The target is a nuclear transport factor 2 family protein.

Target sequence: MDTEKPQLEAMVNEYFQGLHTGDANRLAPLFHRDCVLKAPDLRRTLDEWLADVTTRPIPAHIGHPENYRILRVELAGSQAMVKVACPLPHGNFIDYLGFLKEDGVWKIVNKMYAPVTT

Starting minibinder: GMTKAERYQRWGELKELYVAADGQWLDAKARAAAGEDTPETQQLIRDLRAERQQLAAQMGELNLPIH

A model of the two together, with the target as the first chain:
Amino acid sequence: MDTEKPQLEAMVNEYFQGLHTGDANRLAPLFHRDCVLKAPDLRRTLDEWLADVTTRPIPAHIGHPENYRILRVELAGSQAMVKVACPLPHGNFIDYLGFLKEDGVWKIVNKMYAPVTT
Amino acid sequence: GMTKAERYQRWGELKELYVAADGQWLDAKARAAAGEDTPETQQLIRDLRAERQQLAAQMGELNLPIH
């Protein structure tokens, strides 16, 4: 039985909860230190992004619905892509989360995203 | 419309308002939990939630890639 997909889905669910609660301490362990967060005309280091997560609208504090969804999981050996929808109070986003498994541990090494129109 | 630079400046202004309202909301909740659970305190909590929701929506209308 393939155990990698459930592990990736569990990490992504933790990603959703970290976003929902604005909790950088829940988010940081999911990411490789060298991860770059990429959107059109915007690049942020992991540390810059984690700081932003705590200083913008926190979904849980305003009763925002938890409508985060995993749209696709594509696994190929020690790499994976997980496509997700993140409808947040300040924008609706689609994320392509790139994972690598290194020394037995999955980490997000790439977060590429853009706002979507409503 | 607004230029990209103007949208980022407006985002910063709205963020400051949101952070202030969020702090006031947390304070009001703490007072209610400590025994100051009055109609006035509950109304303040509701008003601050509505204000923060409105500010978040205005931030979303800027369509910036802040995620």
């Amino acid at each position: 039985m393939d155990t990698e997909k459930p592990q990736l889905e569990a990490m992504v669910n933790e990603y959703f909860q970290g976003l929902h609660t604005g909790d950088a301490n829940r988010l940081a362990p999911l990411f490789h230190r060298d991860c770059v967060l990429k959107a059109p005309d915007l690049r942020r280091t992991l540390d810059e992004w984690l700081a932003d997560v705590t200083t913008r609208p926190i979904p849980a504090h305003i009763g925002h619905p938890e409508n985060y969804r995993i749209l696709r999981v594509e696994l190929a050996g020690s790499q994976a892509m997980v496509k997700v929808a993140c409808p947040l109070p300040h924008g609706n986003f689609i994320d392509y989360l790139g994972f690598l498994k290194e020394d037995g541990v999955w980490k997000i090494v790439n977060k590429m995203y853009a706002p979507v129109t409503t | 419309g607004m230029t990209k630079a103007e949208r980022y400046q407006r985002w910063g202004e709205l963020k400051e308002l949101y952070v202030a309202a969020d702090g006031q909301w947390l304070d009001a909740k703490a007072r209610a939990a400590a025994g100051e659970d009055t109609p006035e305190t509950q109304q303040l909590i509701r008003d601050l939630r509505a204000e923060r929701q409105q500010l978040a929506a205005q931030m979303g209308e800027l369509n910036l890639p802040i995620h």

All structures and outcomes come from computational assessment of the interface, not from experiment.

## Mutant 1: P65W and H67D

With P65W and H67D, the binder is predicted to bind far more weakly than the starting design, which remains the reference. Both positions lie in the binder's C-terminal loop. P65 rests against the target's A39 and L42. H67 nestles among the target's L19, C86, L88, F93, D95, K111 and Y113, hydrogen bonding to D95 and, through its own backbone, to W49, R56 and K111. The mutant cannot be placed reliably on the target. An aspartate beside D95 may be repelled, and tryptophan may crowd the loop, but the two effects are not separated.

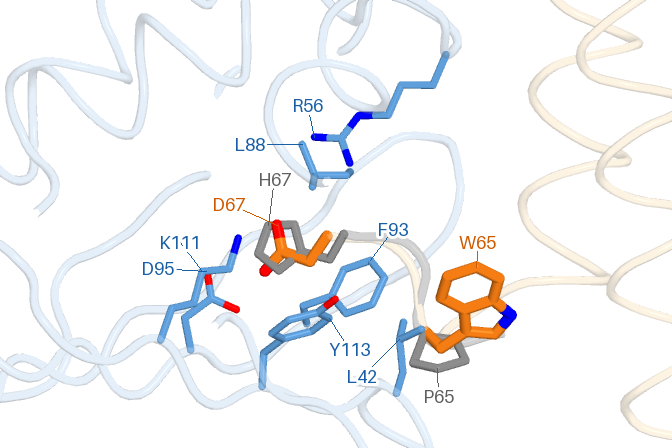
H67D and P65W near the target's L42, F93, D95, K111 and Y113, with old side chains in gray, new ones in orange and target residues in blue. Only one of the repeated predictions is pictured each time, with dashes for its possible hydrogen bonds; the text follows the consensus of the predictions, so the two can differ.

## Mutant 2: W25Y and G60W

Combining W25Y with G60W lowers the predicted affinity, so neither is kept. In the reference, W25 on helix 1 lies against the target's H61, while G60 on helix 2 just grazes the target's H90 and G91. The mutant's binding mode is uncertain. There may be too little room for tryptophan in place of glycine, or tyrosine may cover H61 less well.

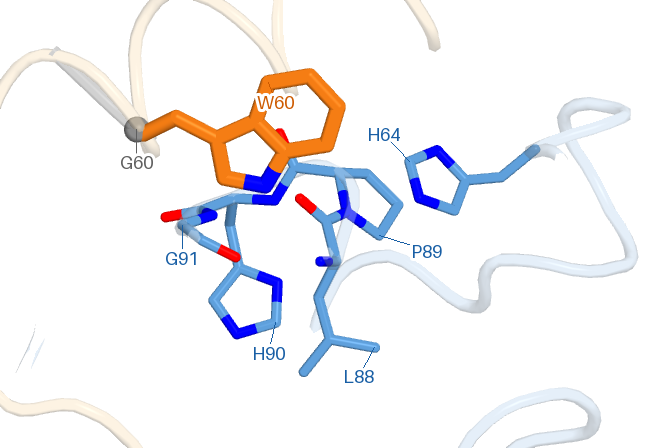
G60W laid onto the reference pose, near the target's L88, P89, H90 and G91.

## Mutant 3: R49M and A57R

The helix 2 pair R49M and A57R ranks about level with the reference and is not carried forward. R49 donates a hydrogen bond to the backbone of the target's I62, whereas methionine lies against H61 and I62, perhaps an even trade. A57 only brushes the target's P89, and arginine there finds no lasting partner. The binder's A56 also loses its contact with P89.

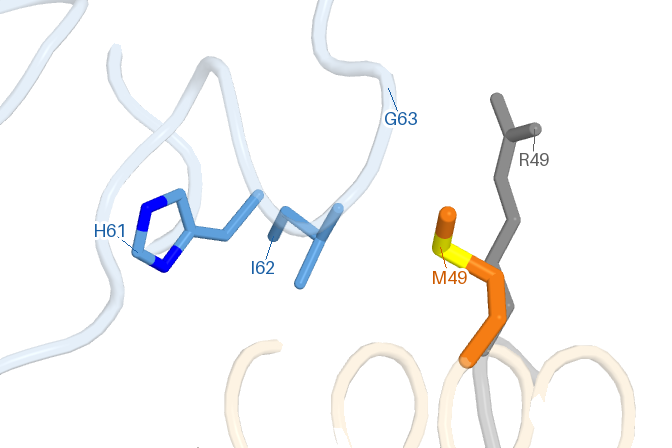
R49M beside the target's H61, I62 and G63.

## Mutant 4: N63D and I66L

N63D and I66L, both in the terminal loop, leave predicted affinity essentially unchanged, and the reference stands. Binder residue 63 hardly reaches the target's P115 with either side chain. Residue 66 keeps its backbone hydrogen bond to the target's H90 and adds one to R56. Elsewhere, the binder's H67 gains a hydrogen bond to the target's K111, while its R49 loses the bond to I62. These shifts may offset each other.

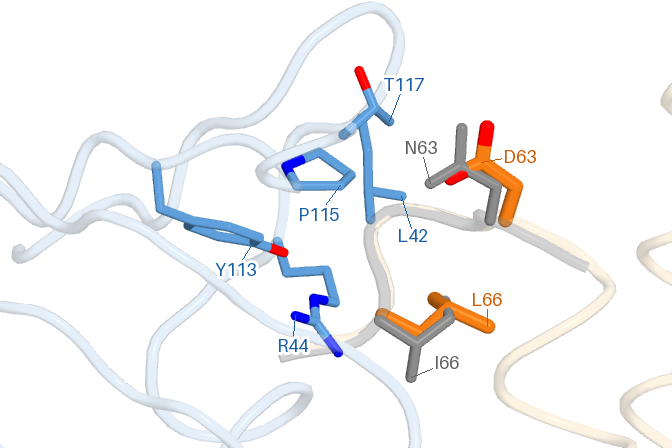
I66L and N63D with the target's L42, R44, Y113 and P115.

## Mutant 5: Y18L and I66V

The mutant carrying Y18L and I66V ranks lower and is dropped. Y18, on helix 1, lies across the target's R56 and P57 and hydrogen bonds to the backbone of I58. Leucine preserves the packing but has no hydroxyl to make that bond. In the binder's loop, V66 retains the backbone bond to the target's H90. The lost tyrosine bond is therefore the likelier cause, although Y18L is not tested alone.

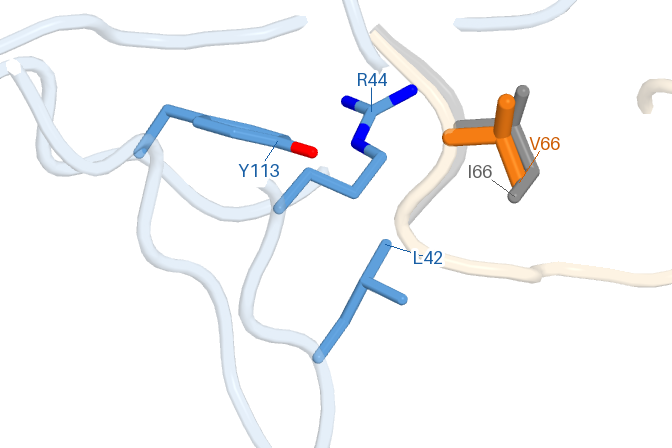
I66V near the target's L42, R44 and Y113.

## Mutant 6: L64K

L64K on its own makes predicted binding much weaker and is not kept. In the reference, this loop leucine makes only glancing contact with the target's F93 and P115, and the mutant has no dependable bound position. Such light contact does not explain so large a loss. Leucine may help to hold the terminal loop in shape, in a nonpolar setting that suits a charged lysine poorly.

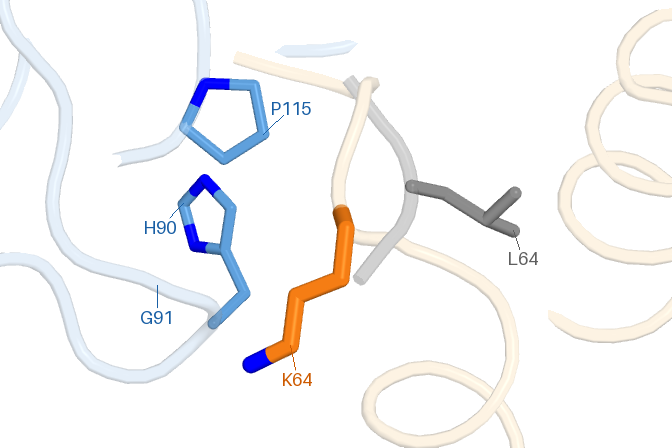
L64K with the target's H90, G91 and P115.

## Mutant 7: Y8A and L64D

Predicted affinity is far lower with Y8A and L64D, leaving the reference unchanged. Y8, on helix 1, only skims the target's L42, and L64 is similarly peripheral, yet the mutant cannot be confidently positioned. Charges of both signs at binder position 64 now accompany a large loss, which suggests a need for a hydrophobic side chain. Removing the Y8 ring may also contribute.

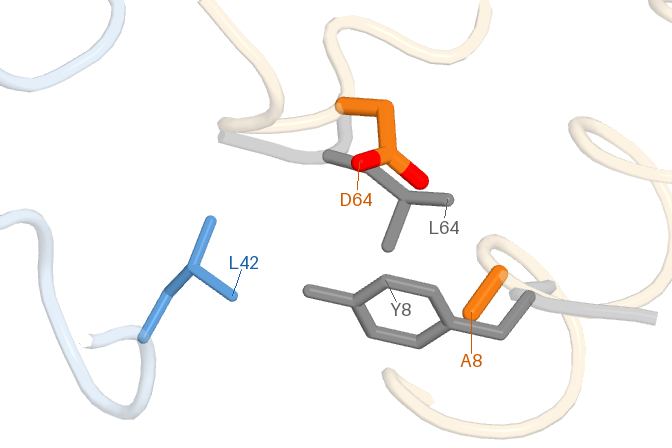
L64D and Y8A with the target's L42.

## Mutant 8: V19Q and Q53R

With V19Q and Q53R, the binder is predicted to bind more tightly and becomes the new reference. On helix 1, V19 scarcely reaches the target's T55, but the longer, polar glutamine hydrogen bonds to its backbone. On helix 2, R53 does what Q53 did, lying against the target's I62 and bonding to its backbone. The new bond to T55 is a plausible source of the gain, though neither mutation is tested separately.

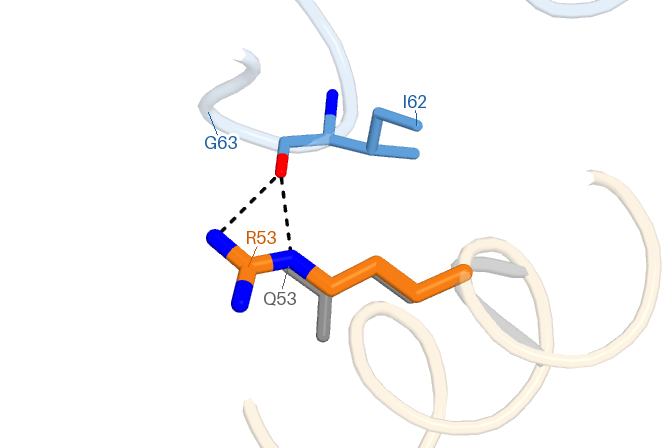
Q53R beside the target's I62 and G63.

## Mutant 9: W25F

W25F ranks lower than the new reference, so tryptophan stays. Its broad ring reaches from helix 1 to the target's H61, whereas the smaller phenylalanine makes no consistent contact. Nearby binder residues suffer too: Y18 loses its hydrogen bond to the target's I58, D22 its bond to H61, and R49 its packing against I62. Tryptophan thus appears to help seat this whole patch.

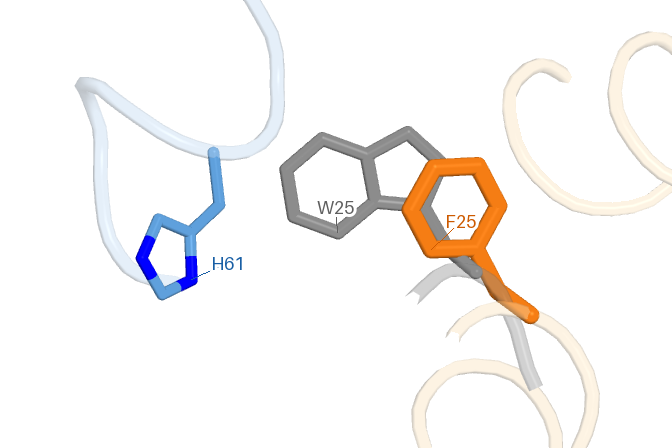
W25F next to the target's H61.

## Mutant 10: W25F and L26V

Pairing W25F with L26V also gives weaker predicted binding than the reference, and both are discarded. L26 sits on helix 1 at the fringe of the target's H61, and neither F25 nor the shorter V26 holds a contact with the target. The binder's Y18, D22 and R49 lose the same interactions as with W25F alone, so that mutation could account for the result.

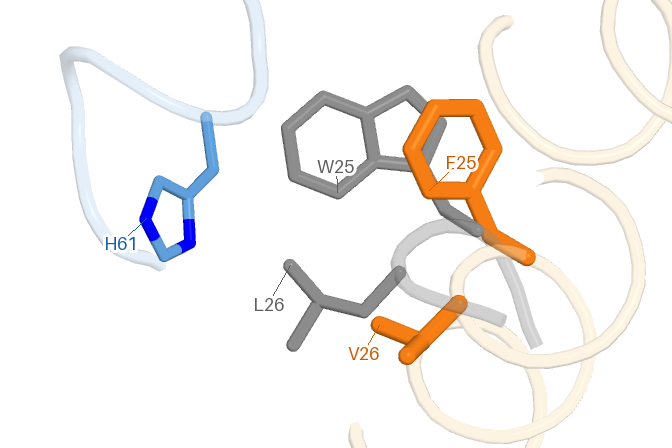
W25F and L26V next to the target's H61.

## Mutant 11: A50E

A50E makes no appreciable difference to the ranking and is not adopted. Neither alanine nor glutamate at this helix 2 position engages the target, which probably explains why the charge is tolerated. The binder's K15 gains a hydrogen bond to the target's T55, and its N63 settles against P115, without evident benefit.

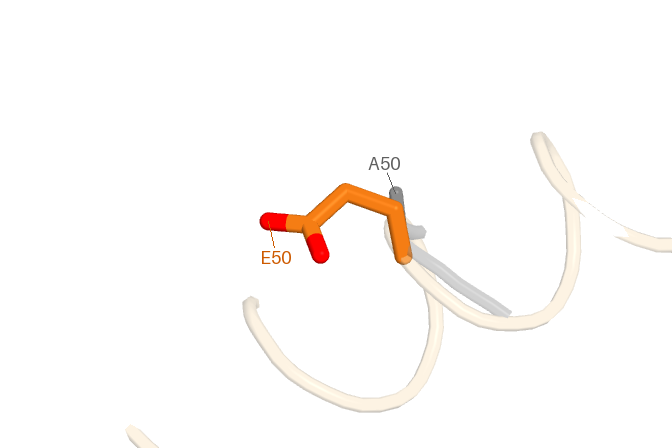
A50E, with no target residue close enough to be drawn.

## Mutant 12: R52M

R52M raises predicted affinity greatly, and this mutant takes over as the reference. On helix 2, arginine lies against the target's I62 and hydrogen bonds to the backbone of H61. Methionine keeps the I62 contact, while the binder's R49 now supplies the bond to the H61 backbone and its D22 packs against H61.

A flexible, uncharged side chain may suit the isoleucine surface better. It may also relieve repulsion among the binder's R49, R52 and R53, which cluster on neighbouring turns of the helix.

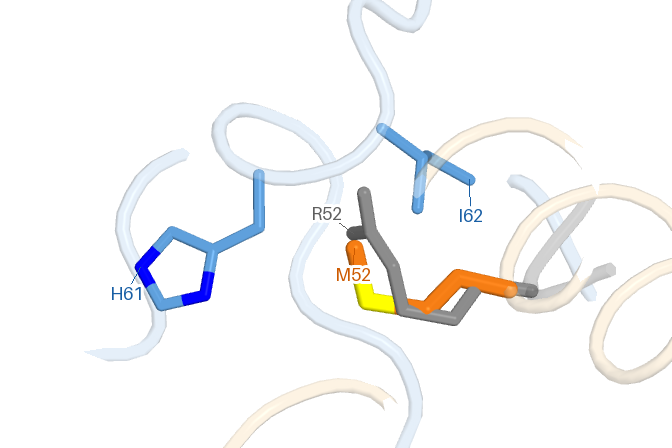
R52M beside the target's H61 and I62.

## Mutant 13: Q19F and W25S

Together, Q19F and W25S on helix 1 are predicted to weaken binding, and the reference is retained. F19 lies against the target's T55 and R56 but cannot make glutamine's hydrogen bond, and S25 falls short of the target's H61. The binder's D22 and L26 also stop packing against H61, its Y18 trades contact with R56 for I62, and its N63 meets P115. Uncovering H61 fits the earlier W25F result, but the share due to Q19F is unknown.

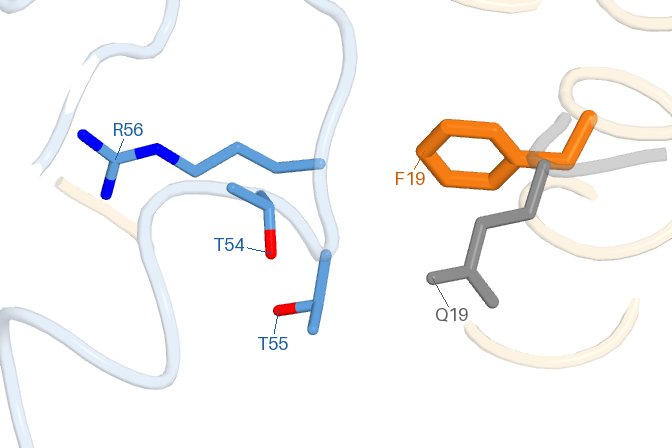
Q19F near the target's T54, T55 and R56.

## Mutant 14: A57L

Predicted affinity stays about the same with A57L, which is not kept. Like alanine, leucine at this helix 2 position only brushes the target's P89. As with arginine earlier, a larger side chain adds no firm contact, suggesting that the position lies at the rim of the interface.

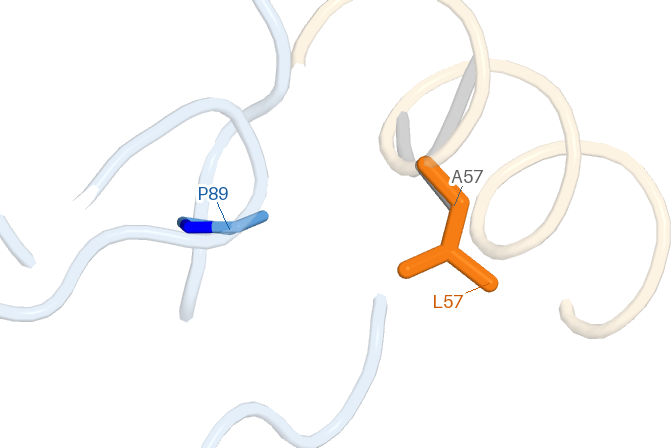
A57L beside the target's P89.

## Mutant 15: P65L

P65L ranks on a par with the reference, so proline remains in the loop. Leucine exchanges contact with the target's L42 for A39, P40 and P115, and the backbone hydrogen bond to Y113 survives. The binder's I66 gains contact with the target's D52, while its W11 loses contact with H90. Proline is evidently not essential here, which points toward H67D or the bulk of tryptophan as the trouble in the first mutant.

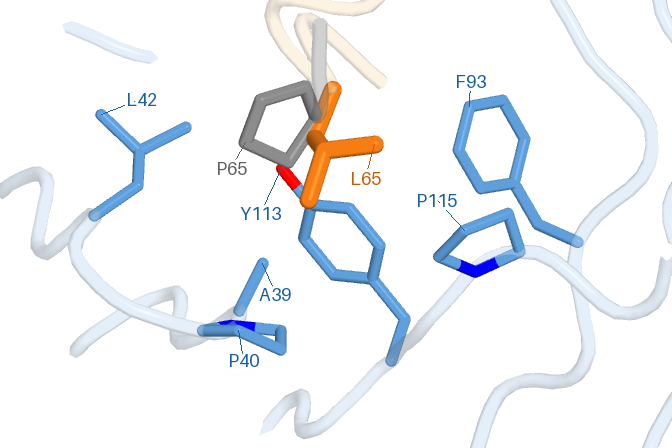
P65L among the target's A39, P40, L42, Y113 and P115.

## Mutant 16: K4E and D22E

With K4E and D22E on helix 1, the binder is expected to bind more weakly, and neither is carried forward. K4 forms a salt bridge with the target's D41 in the starting design but only grazes it in the reference. Glutamate puts a like charge beside that aspartate. E22 still hydrogen bonds to the target's H61 but no longer packs against it, and the binder's L26 and Y18 lose packing against H61 and R56, respectively. Repulsion and a looser fit could both contribute.

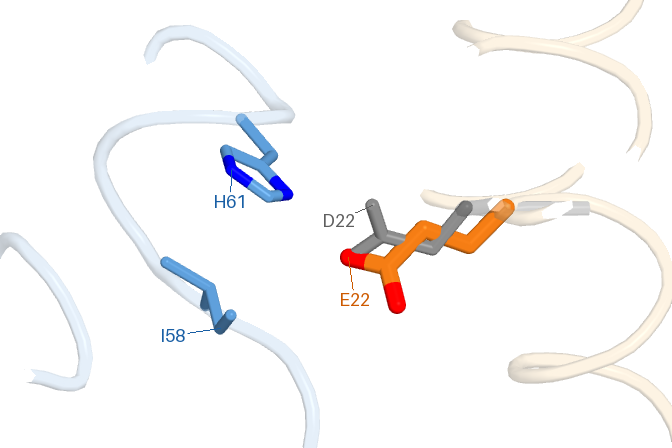
D22E near the target's I58 and H61.

## Mutant 17: D22Y and R49V

The combination of D22Y and R49V ranks lower, and the reference holds. On helix 1, tyrosine preserves both packing and hydrogen bonding with the target's H61. On helix 2, valine still touches the target's I62 but cannot bond to the H61 backbone. The binder's L26 also loses contact with H61. These losses may outweigh the gains at the binder's K15, which forms a salt bridge with the target's D52 and a hydrogen bond to T55.

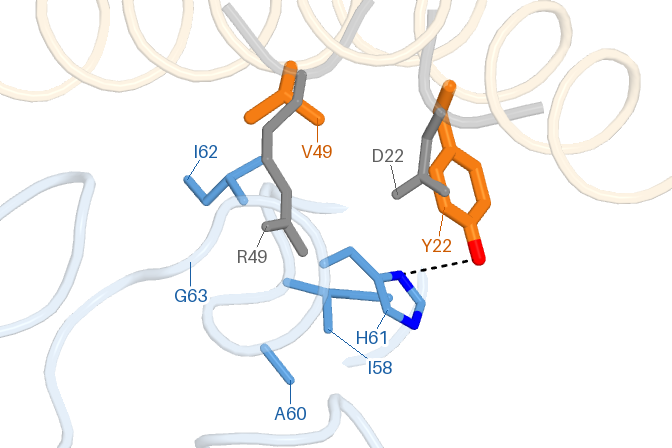
R49V and D22Y around the target's I58, H61 and I62.

## The final design

The best design overall is mutant 12, which carries V19Q, R52M and Q53R. It is predicted to bind far more tightly than the starting design, and its interface is modelled with confidence.

Final sequence: GMTKAERYQRWGELKELYQAADGQWLDAKARAAAGEDTPETQQLIRDLRAEMRQLAAQMGELNLPIH

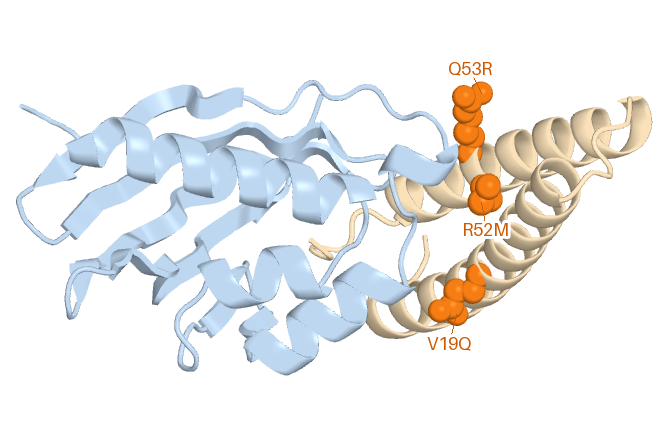
The final complex, with the target in pale blue, the binder in pale orange and the side chains changed by V19Q, R52M and Q53R as orange spheres.

## What this target wants from a binder

The predictions favor a binder that closely surrounds the target's H61 and I62. Against H61, they prefer tryptophan at binder position 25, supported by D22 and L26. Against I62, they prefer methionine to arginine at position 52, with R49 and R53 donating hydrogen bonds to the target's backbone. Along the target's T55 to I58, the favored designs also reach the backbone, through Y18 and Q19, although that evidence comes from paired mutations.

In the terminal loop, the predictions favor keeping H67 in its pocket by the target's D95, along with a hydrophobic L64. Position 65 accepts proline or leucine, and helix positions 50 and 57 tolerate the substitutions tried without gain. The clearest changes to avoid are a smaller side chain at 25 and a charge at 64. Paired mutations also caution against bulk at binder position 60 and against acidic residues at 4 and 67, which face the target's aspartates.